# Designing a minibinder against a Treponema RelE/ParE toxin

The target is a RelE/ParE family toxin from a type II toxin-antitoxin system of Treponema, possibly just one domain of the protein. The binding site lies across several beta strands and neighbouring loops.

Target sequence: MEVEKKIHADFFKTEQNNEPVRDFLKALSPEDKKSVGADIMAVEMSWPIGYPMVRKLDTDLWEVRTGISDKRIGRIMFTVSGNTMILLDLFDNCVVE

Starting binder, 85 residues: QSSSFDDEDEEDEAEMMRVAMGKMLELLDEAEELGDFELKKKIAKFLKKMIKALKSGTPSKLLPEVLKALPEFEKLIAEKKKKLQ

Structure prediction before any mutation:
């Protein structure tokens, strides 16, 4: 049975044509790229979705957390416009909790 | 040799803004963990302004305000953590 995405991810592009999230993903190993991509797709398939994968930071601003190698957490900020999840920027930090 | 500055100072300000956004996000997490949802909201509103500045290519206009706000948020969080000891 086919399951339709609830929302479609797209990369934010600055007026200088920079795409921070796309550039970060291009630098990842194939395994990490697949893992991060799967987490983004999970949001696309299940939107709206919340804790623990997605946190609402403020009106029109959310964060999706994704695990990457070396026990790092990727944190992708996004906004939603219509049926588009716009990936604004990505930050990573080594978190031991 | 020369301490001549890199002609990429405007791009350096954009990178400084992105670094500051990462720090703001960490502080937002800490505010939420401490139950300070008012501070969380203040930090989140600041992040939205920072994203807008990067989108419009004008990070230099906001950067002084950001650099002033970061240590203030850090101080507020540190004071709250100290009270929870």
């Amino acid at each position: 049975m086919e399951v339709e995405k609830k929302i479609h991810a797209d990369f934010f592009k600055t007026e200088q044509n920079n795409e921070p999230v796309r550039d970060f993903l291009k630098a990842l190993s194939p395994e990490d790229k697949k893992s991060v991509g799967a987490d983004i797709m999970a949001v696309e398939m299940s939107w709206p979705i919340g804790y623990p994968m997605v946190r609402k930071l403020d009106t029109d601003l959310w964060e999706v957390r994704t695990g990457i190698s070396d026990k790092r957490i990727g944190r992708i900020m996004f906004t939603v416009s219509g049926n588009t999840m716009i990936l604004l920027d990505l930050f990573d930090n080594c978190v031991v909790e | 040799q020369s301490s001549s500055f890199d002609d990429e100072d405007e791009e350096d300000e954009a990178e400084m803004m992105r670094v500051a956004m990462g720090k703001m996000l960490e502080l937002l997490d800490e505010a939420e963990e401490l139950g300070d949802f008012e501070l969380k909201k203040k930090i989140a509103k600041f992040l939205k302004k920072m994203i807008k500045a990067l989108k419009s290519g004008t990070p230099s206009k906001l950067l002084p305000e950001v650099l002033k706000a970061l240590p203030e948020f850090e101080k507020l969080i540190a004071e709250k953590k100290k009270k929870l000891q």

Binder helix 1 runs past target F91 and M77 toward a basic cluster of R55, R65 and R75. Helix 2 crosses target D58, L61 and L88 and ends at the target loop holding F12, E15 and Q16.

Each trial mutates the template, the best design so far, and is compared with it. All structures and outcomes here are computed predictions, untested by experiment.

## The end of helix 2

Trial 1 combines G22P in helix 1 with K55G at the end of helix 2. Predicted binding is much stronger. Binder position 55 gives up its packing against target F12 but keeps its backbone hydrogen bond to E15, and binder L54 gains contact with target F91. The new proline only grazes the target. Glycine may let the helix end settle more comfortably, though the two mutations cannot be judged separately. Both enter the template.

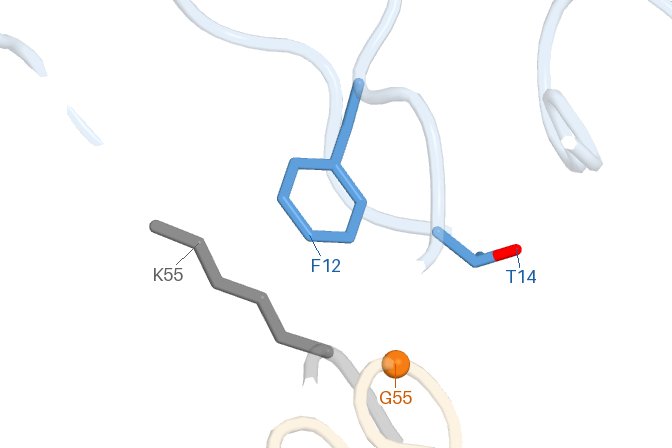
K55G beside target F12 and T14, with the old side chain gray, the new residue orange and target residues blue. Throughout, dashed lines are the polar contacts of just the one model drawn; only those that persist from model to model count as bonds in the text.

## The arginine cluster and its surroundings

Trial 2 makes D29N in helix 1, and the design ranks lower. Aspartate forms salt bridges with target R55, R65 and R75, whereas asparagine hydrogen-bonds and packs with R55 alone. The two side chains are similar in size, so the missing negative charge is the likely cause.

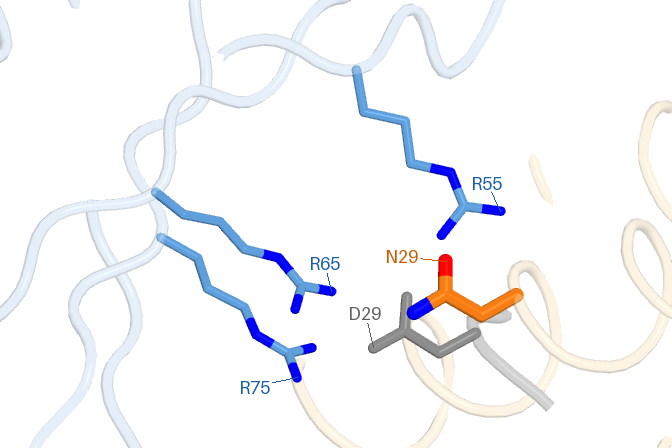
D29N facing target R55, R65 and R75.

Trial 3 pairs D29Y with K45R in helix 2. The predicted effect is negative. Tyrosine lies against target R55, L57, E63 and R65 and hydrogen-bonds to E63, but the aspartate's salt bridges are gone. Binder R45 finds no lasting partner, and other contacts shift, including the loss of binder L54 from target F91. Added packing apparently cannot replace charge pairing, although K45R may contribute.

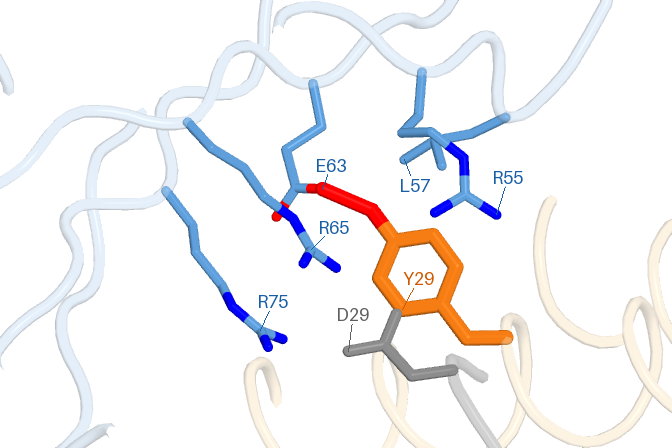
D29Y among target R55, L57, E63, R65 and R75.

Trial 4 introduces D29E and E32I in helix 1, with K40E and I51F in helix 2. It ranks far worse. The binder cannot be placed reliably, so its new contacts are unknown. In the template, E32 forms a salt bridge with target R55, and I51 nestles against target L61, M77 and L88. Phenylalanine might crowd that hydrophobic patch, but any of the four mutations could be responsible.

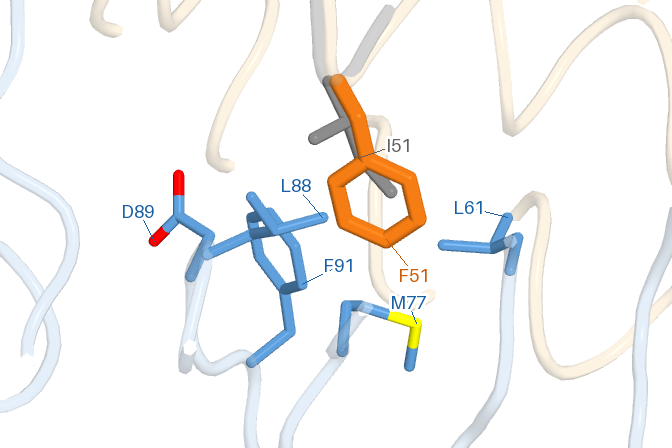
I51F, with the variant laid onto the template's pose, near target L61, M77, L88, D89 and F91.

In trial 5, D29Y comes with S56G in the loop after helix 2. This variant is predicted to bind much more weakly. Tyrosine again trades the salt bridges for packing and a hydrogen bond to target E63, while binder position 56 loses a backbone hydrogen bond to target Q16. The blame cannot be divided, but every replacement of binder D29 has now accompanied a drop.

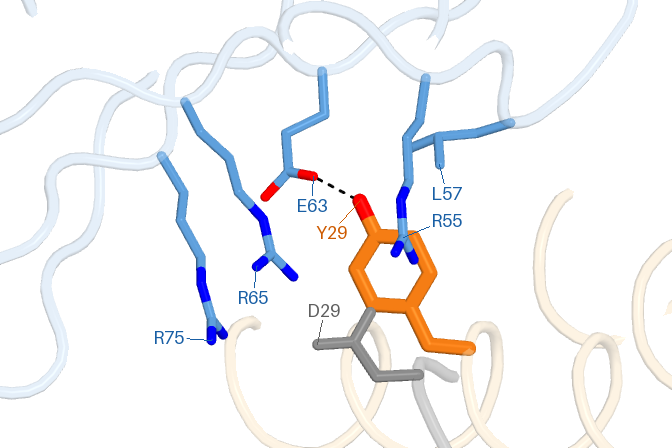
D29Y shown with target R55, L57, E63, R65 and R75.

Trial 6 makes K40F in helix 2, and the design ranks higher. Lysine only brushes target K56, whereas phenylalanine rests against target R55. Binder K45 also gains a salt bridge with target D58. An aromatic ring can lie along an arginine, and removing a positive charge near this basic surface probably helps too. K40F is carried forward.

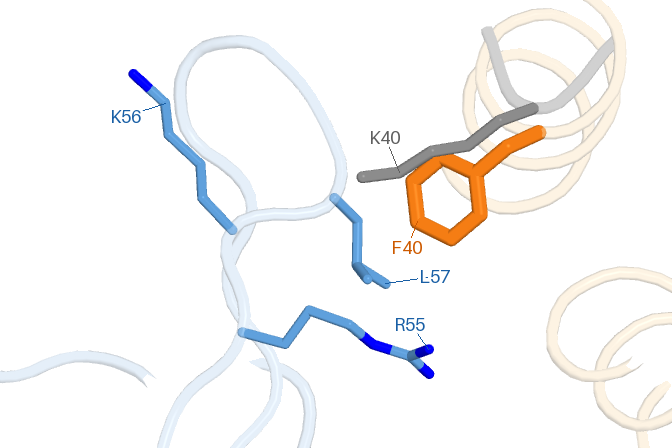
K40F beside target R55, K56 and L57.

Trial 7 combines E32Q with S56G. Predicted binding is essentially unchanged, and the template stays. Glutamine replaces the salt bridge to target R55 with a hydrogen bond, which appears to suffice. Binder S56 has only glancing contacts in this template, so glycine may have little to disrupt.

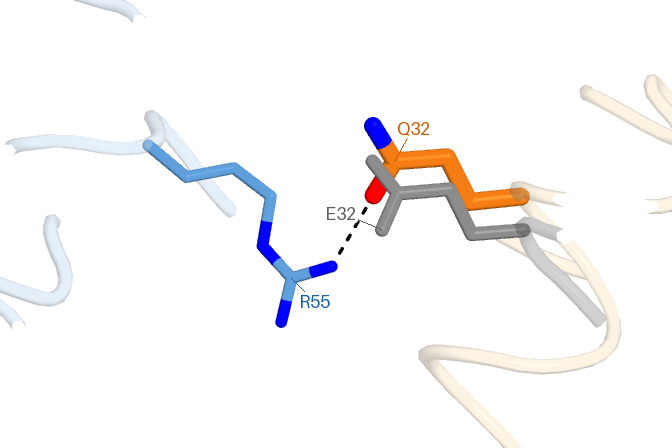
E32Q next to target R55.

## The hydrophobic face of the strands

Trial 8 changes helix 1 with L25W and L28A. Predicted binding is far weaker, and no dependable complex emerges. In the template, L25 fits against target R75, M77 and F91, and L28 covers target L57. Tryptophan may be too bulky, alanine may leave a gap, or both.

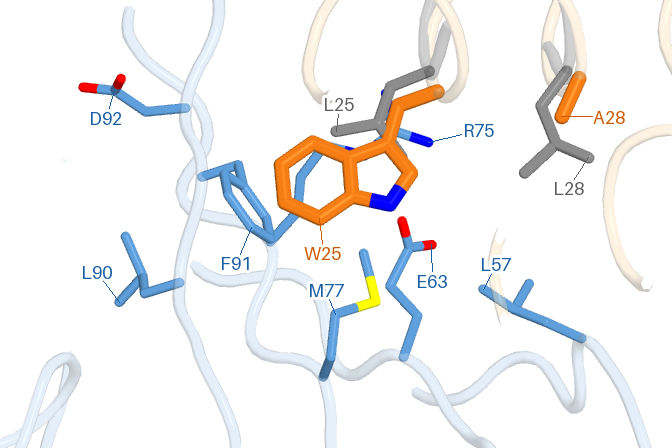
L25W and L28A, overlaid on the template's pose, with target L57, E63, R75, M77 and F91 among the residues drawn.

Trial 9 brings together M21F in helix 1, A44G in helix 2, G57A in the following loop and P71K in helix 3. The design is predicted to bind more tightly. Phenylalanine reaches target M77 as well as F91, which methionine already touched, and binder A57 makes backbone hydrogen bonds to target E15 and Q16. Binder G44 largely withdraws from target L57, while K71, like the proline before it, has no stable target contact.

Elsewhere, binder P22 meets target F91, binder R18 hydrogen-bonds to the backbone of target L90, and binder K45 exchanges its salt bridge with target D58 for packing. Fuller hydrophobic coverage and a better seated loop are plausible explanations, but no mutation is isolated. All four join the template.

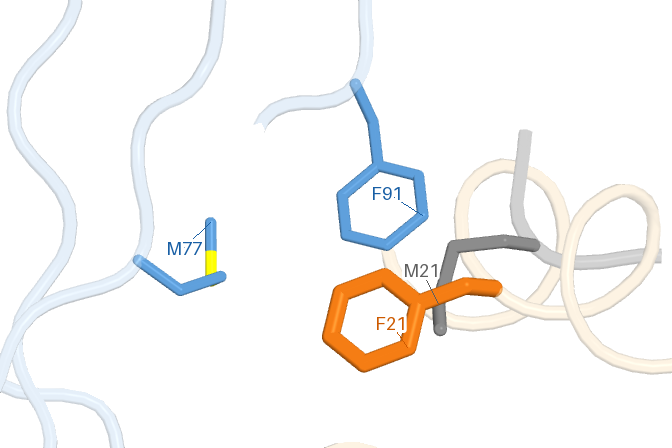
M21F against target M77 and F91.

## The binder's loop and N terminus

Trial 10 pairs A14Q in helix 1 with S56N, and ranks worse. Both new side chains only skim the target loop. Binder A57 gains packing with target E15, but target Q16 loses its hydrogen bond with binder A57 and its contact with binder P59. The cost may therefore come from displacing neighbours.

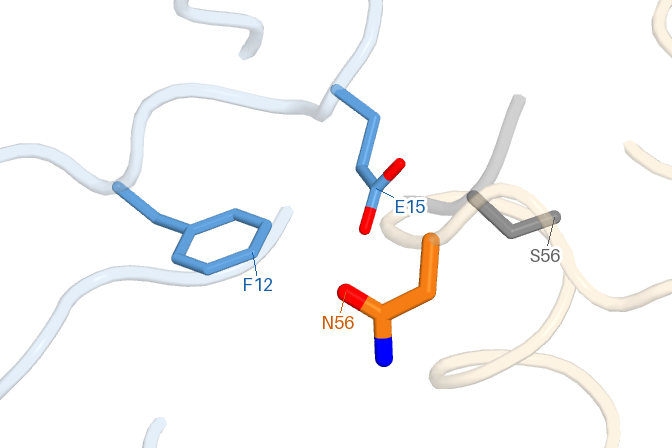
S56N near target F12 and E15.

Trial 11 makes Q1S at the N terminus. The predicted effect is neutral, and the mutation is not kept. Neither residue holds a contact with the target, which fits that result.

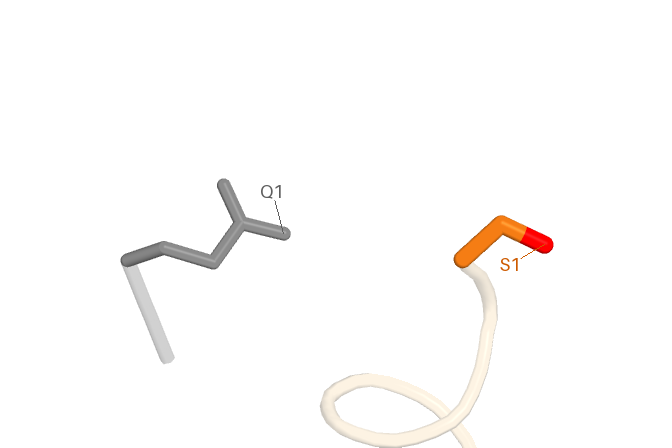
Q1S, with the old binder laid onto the new pose and no target residue close enough to draw.

With K45R and S56L, trial 12 ranks lower. Arginine leans on target D58 just as lysine does. Leucine gains contact with target E15, but binder A57 loses its backbone hydrogen bonds to E15 and Q16, merely packing against the latter, and binder P59 leaves Q16. The new packing seems a poor exchange for the loop's earlier arrangement.

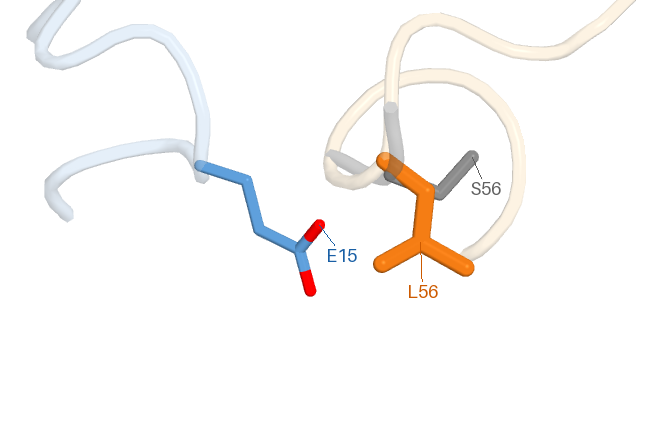
S56L beside target E15.

## Charged and polar edges of the site

Trial 13 tests E32Q alone. It ranks about level with the template, which is retained. The salt bridge to target R55 again becomes a hydrogen bond, suggesting that charge matters less at binder position 32 than at 29, where it serves a whole cluster of arginines.

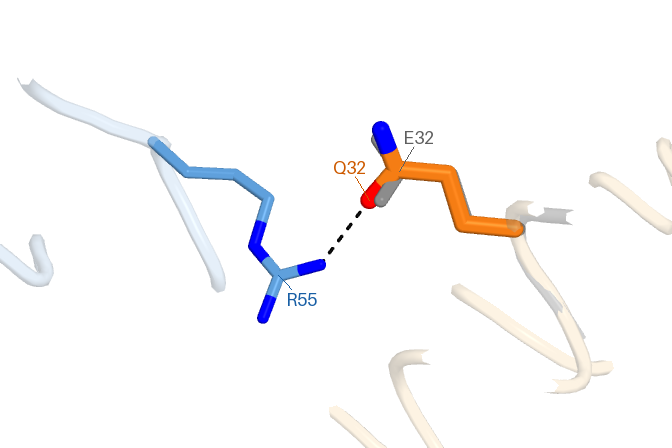
E32Q facing target R55.

Trial 14 combines P22L and L28D in helix 1, K48Q in helix 2 and P59Q in helix 3. The predicted effect is strongly negative, and the binder's placement is uncertain. In the template, P22, L28 and P59 touch target F91, L57 and Q16, respectively. Binder K48 forms a salt bridge with target D58, lies against L61 and hydrogen-bonds to the T59 backbone. Removing that charge or putting aspartate against a leucine could each be costly, but the individual effects are unresolved.

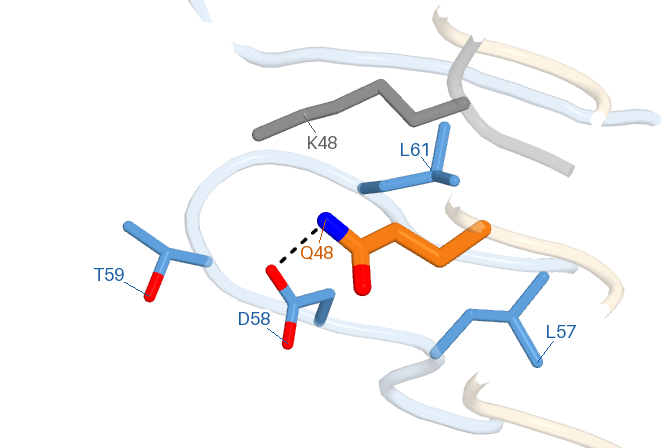
K48Q with target L57, D58, T59 and L61.

Trial 15 makes P59A alone, and predicted binding is weaker. Alanine loses proline's contact with target Q16, and binder A57 loses its backbone hydrogen bonds to target E15 and Q16. The rigid proline ring probably both supplies packing and holds the preceding loop in position.

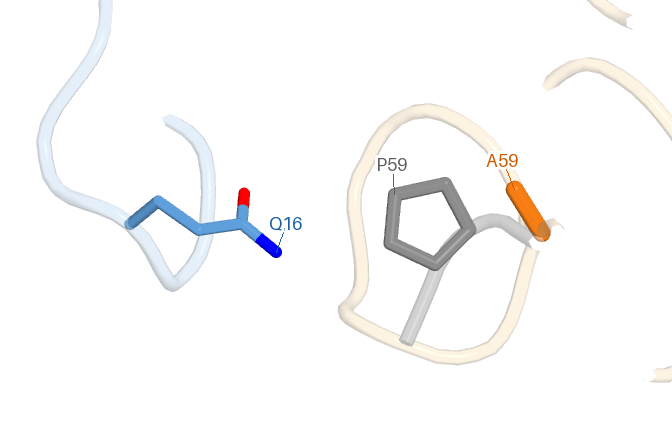
P59A near target Q16.

Trial 16 joins E32Q and K45R. The ranking hardly moves, and neither is adopted. Binder Q32 hydrogen-bonds to target R55 in place of the salt bridge, and binder R45 preserves the packing with target D58. This tolerance points to S56L as the likelier cause of the drop in trial 12.

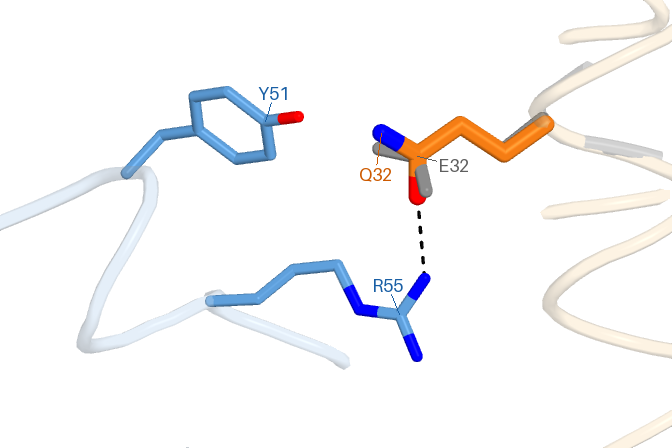
E32Q with target Y51 and R55.

## The interface as a whole

The best design comes from trial 9. It carries M21F, G22P, K40F, A44G, K55G, G57A and P71K, ranks far better than the start and has a confidently predicted interface.

Final sequence: QSSSFDDEDEEDEAEMMRVAFPKMLELLDEAEELGDFELFKKIGKFLKKMIKALGSATPSKLLPEVLKALKEFEKLIAEKKKKLQ

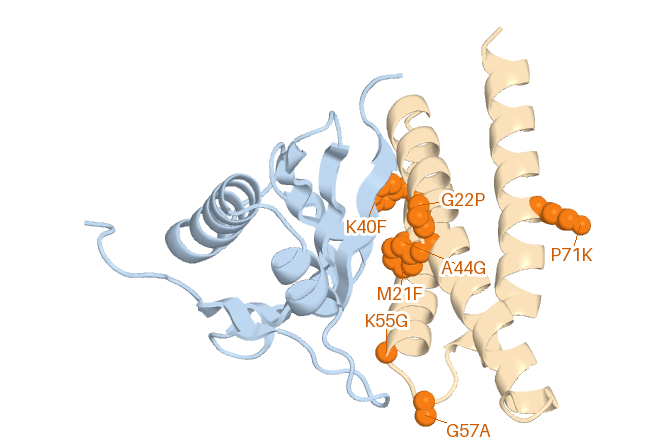
The final complex, with the target pale blue, the binder pale orange and side chains that differ from the start as orange spheres.

Against this target, the predictions favor a hydrophobic centre flanked by complementary charges. Binder F21, P22, L25, L28, I51 and L54 cover target L57, L61, M77, L88 and F91. On the binder's flanks, aspartate at 29 engages the arginine cluster, an aromatic ring at 40 rests on target R55, and basic R18 and K48 pair with target D89 and D58. Binder position 32 accepts glutamate or glutamine, and 45 appears to accept lysine or arginine. At the target's E15 and Q16 loop, the favored arrangement is small binder residues at 55 to 57, allowing backbone hydrogen bonds, supported by proline at 59.

The predictions disfavor neutralizing binder D29, replacing P59 and, less certainly, enlarging S56. Bulky aromatics at 25 or 51, a small or charged residue at 28 and loss of charge at 48 also warrant caution, although each appears only alongside other mutations.